# Mutating a nanobody against CsbD

The target was the general stress protein CsbD from Chryseobacterium, possibly a single domain of it.

Target sequence: METNHNRPRIPFKITGDWKTQSKQLKEKFSVLTDWDLLFTEGKERELIEKVGNRLRKNREEVIDLLKYMNLSSI

Starting nanobody: QVQLQESGGGSVQAGGSLTLSCAASGYTFSTLIMGWFRQAPGKENEGVAAISARLGLTTYADSVKGRFTISRDNAKDTVYLRMNSLKPEDTAIYYCASLDVRDDSSNEYQYWGQGTQVTVSS

The site centered on the target helix carrying D64, K67, Y68 and L71, with an adjacent loop around K13. Numbering runs sequentially along each chain, not by an antibody scheme. All structures were predicted, and all outcomes came from scoring their interfaces, not from measurement. Each step was compared with the working design, the best so far.

## Step 1: E to V at position 108

This CDR3 mutation was predicted to stabilize the complex. Glutamate had only grazed target L71, whereas valine packed against target I74, plausibly a useful nonpolar contact. V108 entered the working design.

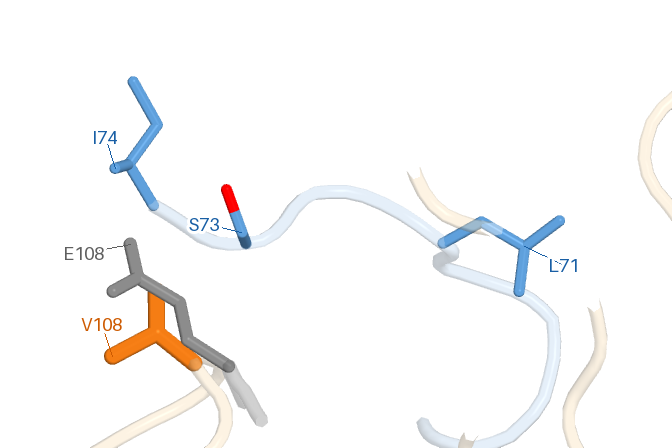
E to V at position 108 near target L71, S73 and I74, with the old side chain gray, the new orange and target residues blue. Dashes in these pictures mark polar contacts in a single prediction; the text counts only contacts that most of the models share.

## Step 2: A to I at position 50

This CDR2 mutation was predicted to be tolerated, with no clear gain. Isoleucine reached target Y68, L71, S72 and I74, but the pose shifted and packing was lost elsewhere, perhaps cancelling the benefit. The working design stayed unchanged.

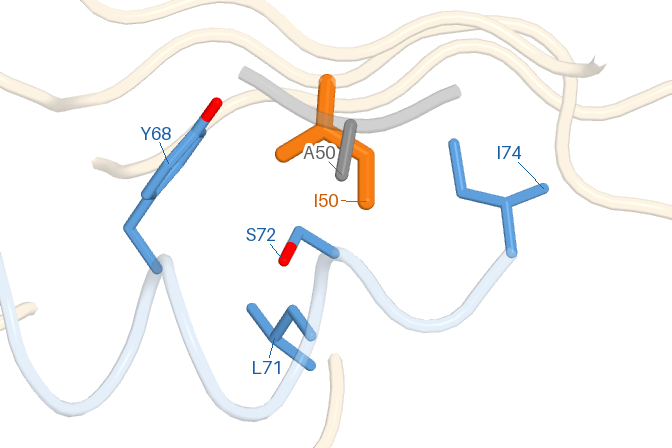
A to I at position 50, with target Y68, L71, S72 and I74.

## Step 3: L to F at position 55, T to N at position 58

The calculation strongly disfavored this CDR2 pair, and it was dropped. Binder L55 had rested against target E61, D64 and L65. The mutant could not be placed reliably, leaving no contacts to explain the result.

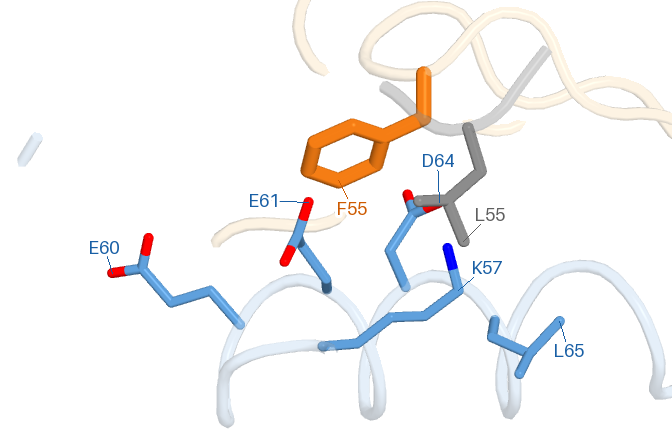
L to F at position 55, with target K57, E60, E61, D64 and L65.

## Step 4: A to V at position 53, L to P at position 55, T to I at position 58

These CDR2 mutations were predicted to be severely damaging and were discarded. Binder positions 53 and 55 lost their hold on the helix, including a backbone hydrogen bond to target D64, while binder I58 bonded through its backbone to target K28. Proline may have distorted the loop.

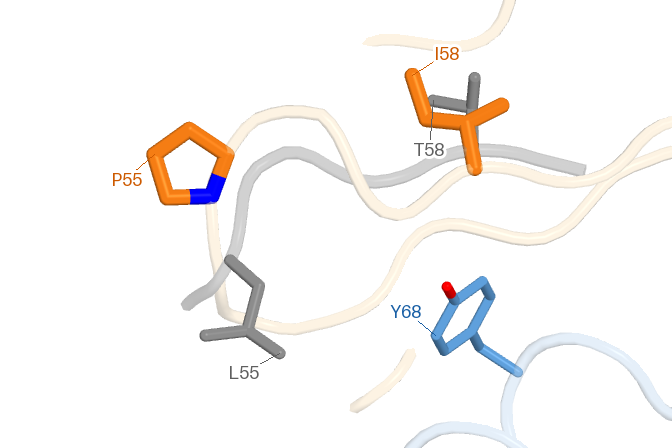
L to P at position 55 and T to I at position 58 near target Y68, with the old binder laid onto the new pose.

## Step 5: S to T at position 52, L to I at position 99

Spanning CDR2 and CDR3, this pair was far inferior by the score and was not kept. Binder T52 added a hydrogen bond to target D64, but position 99 lost its packing on target K67 and the pose moved. Either residue's branching near the backbone may have fitted poorly.

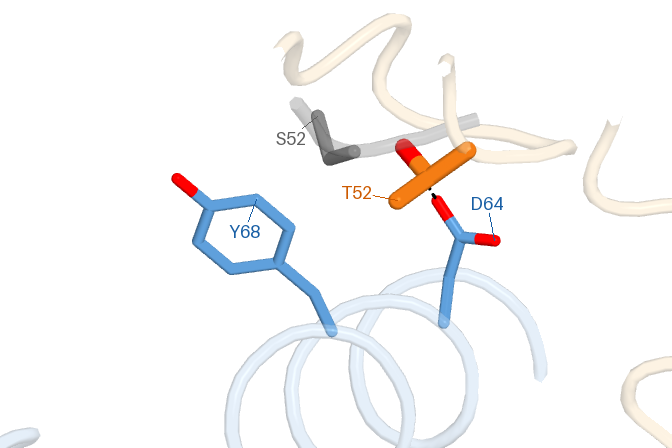
S to T at position 52, with target D64 and Y68.

## Step 6: Y to F at position 27, L to Y at position 99, Y to G at position 109

The set was predicted to diminish binding sharply and was rejected. Binder position 27, in CDR1, remained outside the interface. In CDR3, Y99 still touched target K67 and G109 made a backbone bond with target I74. However, the pose shifted, and binder S106 lost its hydrogen bond to target K67.

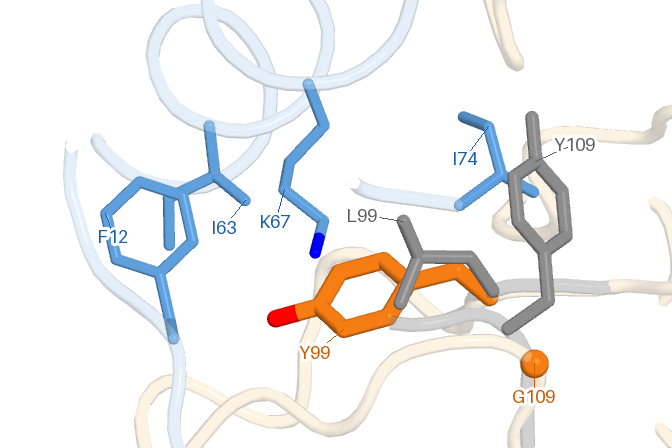
L to Y at position 99 and Y to G at position 109 near target F12, I63, K67 and I74, with the old binder laid onto the new pose.

## Step 7: T to P at position 31, L to V at position 57, L to Y at position 99

With one mutation per CDR, this variant was predicted to destabilize the complex greatly and was set aside. Binder P31 made no lasting contact, V57 gained target F29, and position 99 traded target K67 for L71. Binder D103 and S106 lost their backbone bonds to target K67, hinting that tyrosine had unsettled CDR3.

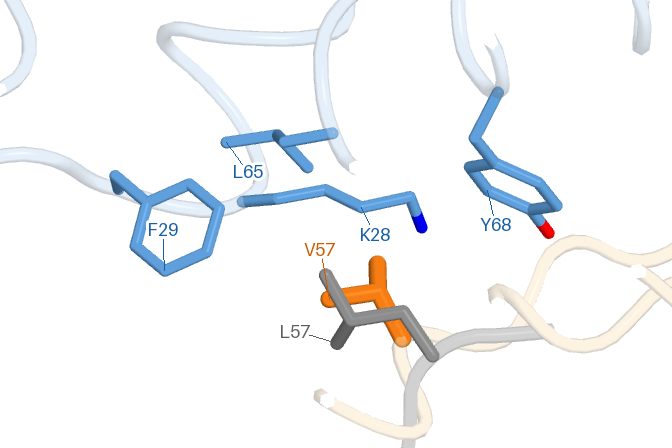
L to V at position 57, with target K28, F29, L65 and Y68.

## Step 8: A to I at position 50, R to F at position 54

The calculation favored this CDR2 pair, and both were kept. Binder I50 packed on target Y68, L71 and S72. Binder F54 retained arginine's backbone bond to target D64 and added packing on E60, E61 and D64, whose carbon stems can support a ring despite their charged tips. Since I50 alone had been neutral, F54 probably drove the gain, possibly with its help.

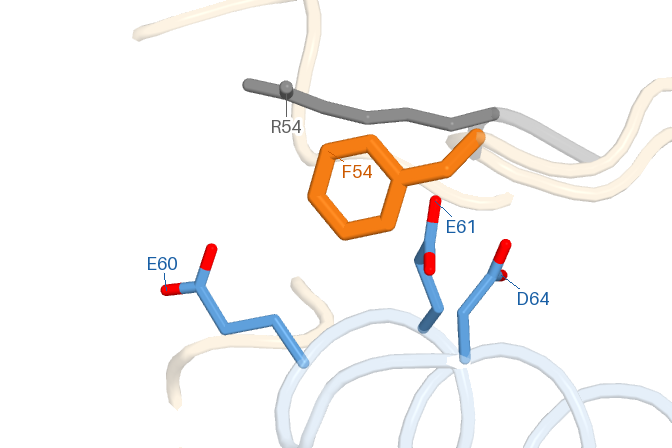
R to F at position 54, with target E60, E61 and D64.

## Step 9: R to Y at position 102, S to P at position 105, Y to F at position 109

This CDR3 trio was inferior by the score and was dropped. Binder position 102 gave up its salt bridge to target E60, and position 105 moved from target I10 to K13. Binder F109 preserved the contact with target L71.

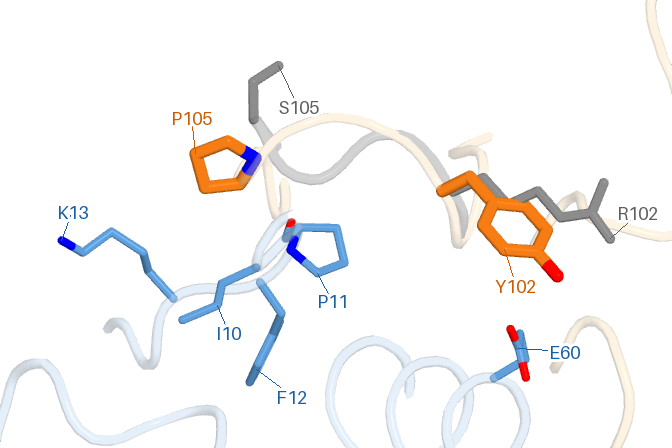
R to Y at position 102 and S to P at position 105, with target I10 through K13 and E60.

## Step 10: S to P at position 105, Y to F at position 109

These mutations were predicted to diminish binding even with binder R102 intact, so neither was kept. Both positions still touched the target, but binder D100 and V101 lost backbone bonds to target K67. Proline's rigidity may have reshaped CDR3, although the missing tyrosine hydroxyl could also have mattered.

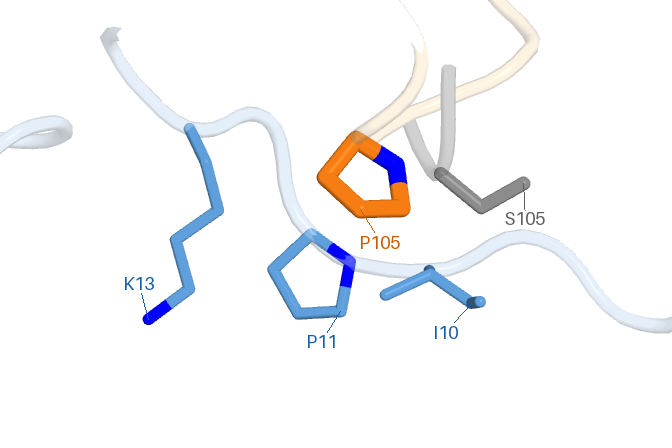
S to P at position 105 near target I10, P11 and K13, with the old binder laid onto the new pose.

## Step 11: T to S at position 31, L to Q at position 32, V to E at position 108

This combination was predicted to be advantageous and became the working design, undoing step 1. Neither CDR1 position held the target before or after, and binder E108 only brushed target N70 and L71. The contacts did not explain the gain, though valine's packing on target I74 had already disappeared.

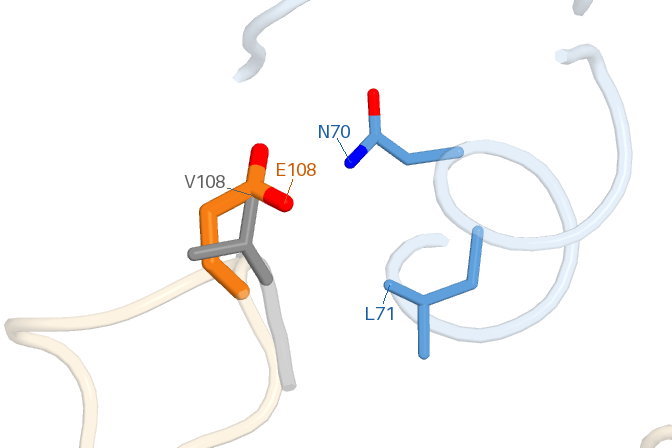
V to E at position 108, with target N70 and L71.

## Step 12: R to Y at position 102, S to P at position 105, S to V at position 106

The calculation disfavored these CDR3 mutations, and none was retained. The salt bridge to target E60 vanished again, and binder position 106 lost its backbone bond to target K67. New bonds from binder N107 apparently did not compensate. P105 recurred in three unfavorable variants but was never tested alone.

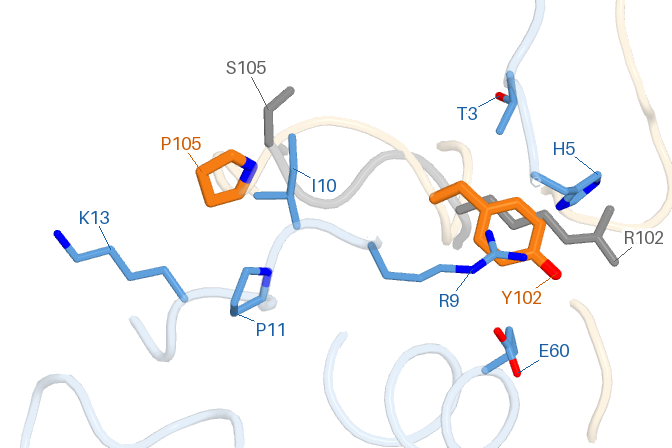
R to Y at position 102 and S to P at position 105, with target T3, H5, R9, I10, P11, K13 and E60.

## Step 13: T to A at position 58, D to F at position 104

Together these were predicted to boost binding, and both were carried forward. In CDR2, A58 kept the backbone bond to target Y68. In CDR3, position 104 exchanged a salt bridge with target R59 for packing on target I10, P11, F12 and I63, a nonpolar patch suited to phenylalanine. Binder E108 also gained a hydrogen bond to target N70. The ring offered a plausible explanation, though neither mutation was isolated.

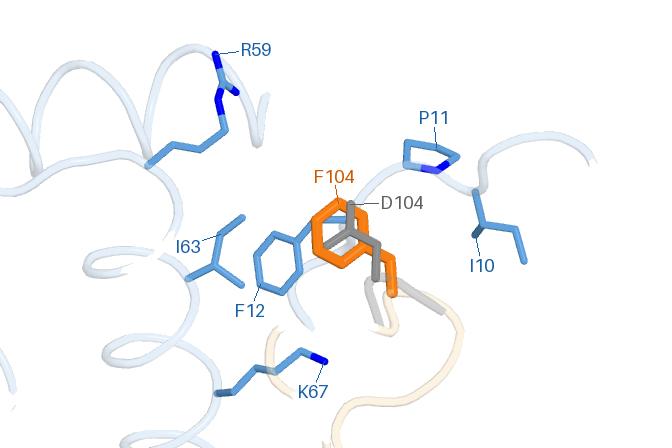
D to F at position 104, with target I10, P11, F12, R59, I63 and K67.

## Step 14: L to D at position 99, Y to E at position 109

These acidic CDR3 mutations were predicted to be highly damaging and were rejected. Binder D99 formed a salt bridge with target K67, but both positions left target L71 and the pose shifted. Charge seemed a poor substitute for nonpolar packing here.

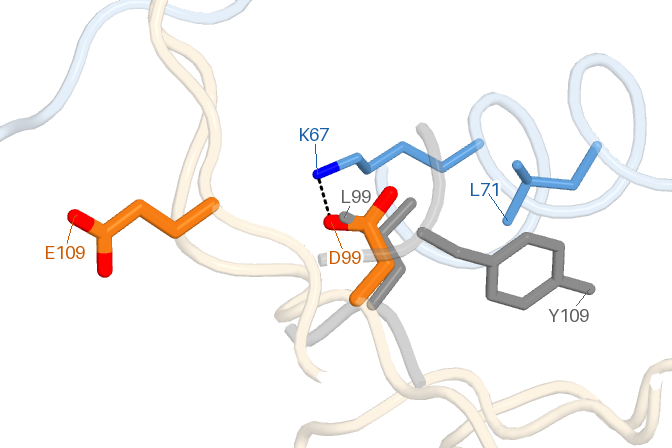
L to D at position 99 and Y to E at position 109, with target K67 and L71.

## Step 15: F to L at position 104, S to F at position 105

This CDR3 pair was predicted to destabilize the complex and was discarded. Binder L104 touched the same residues as phenylalanine, perhaps less fully, while F105 packed on target P11. Binder E108 lost its bond to target N70.

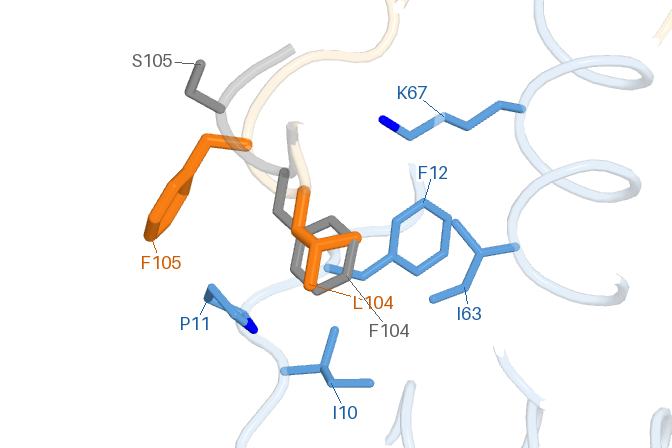
F to L at position 104 and S to F at position 105, with target I10, P11, F12, I63 and K67.

## Step 16: T to F at position 59, N to Q at position 107

By the score this pair was inferior, and it was not adopted. In CDR2, F59 added packing on target Y68 but lost threonine's side-chain hydrogen bond to it. In CDR3, the longer Q107 still bonded to the backbone of target K13 but lost T15 and N70, suggesting that asparagine's reach fitted better.

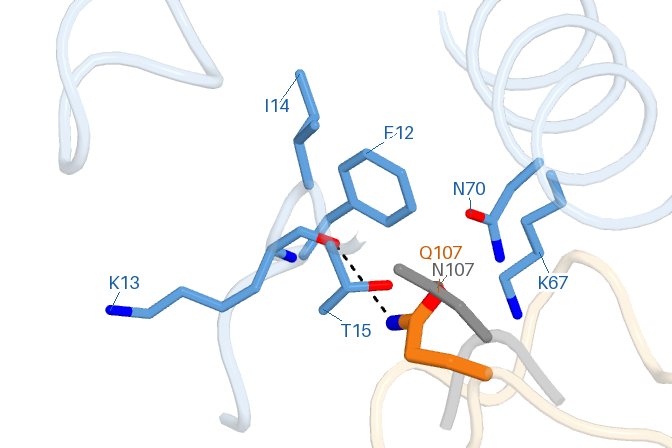
N to Q at position 107, with target F12 through T15, K67 and N70.

## The resulting design

The best design overall came from step 13. It was far superior to the start by the score, with a confidently predicted interface. Its new residues were S31, Q32, I50, F54, A58 and F104.

Final nanobody: QVQLQESGGGSVQAGGSLTLSCAASGYTFSSQIMGWFRQAPGKENEGVAIISAFLGLATYADSVKGRFTISRDNAKDTVYLRMNSLKPEDTAIYYCASLDVRDFSSNEYQYWGQGTQVTVSS

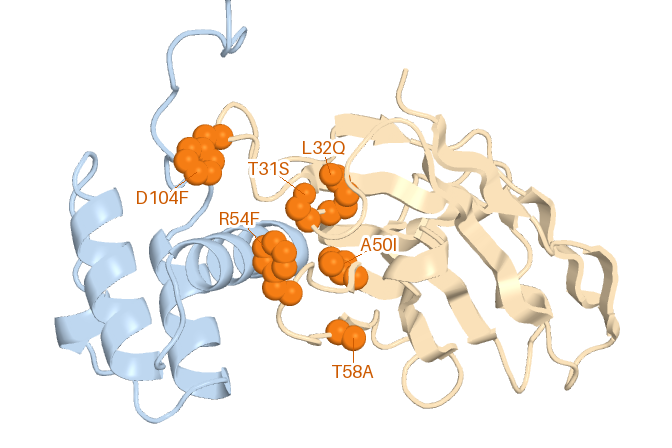
The final complex, with the target pale blue, the binder pale orange and side chains that differ from the start as orange spheres.

## What this target wants

The predictions favored nonpolar cover along the target helix: binder F54 and L55 around target E60 through L65, and binder I33, I50, L57, L99 and Y109 around target K67, Y68 and L71. They also favored an aromatic ring at binder position 104, against the patch around target F12.

Favored designs kept backbone hydrogen bonds from CDR2 to target D64 and Y68, and from CDR3 to target K67. They also kept binder R102 paired with target E60, a hydroxyl at binder position 59 for target Y68, and a short amide at binder position 107 for target K13 and T15.

The calculation disfavored variants that replaced binder L55, L99 or Y109, or put proline at position 105. These mutations always came with others, so their individual costs remained uncertain.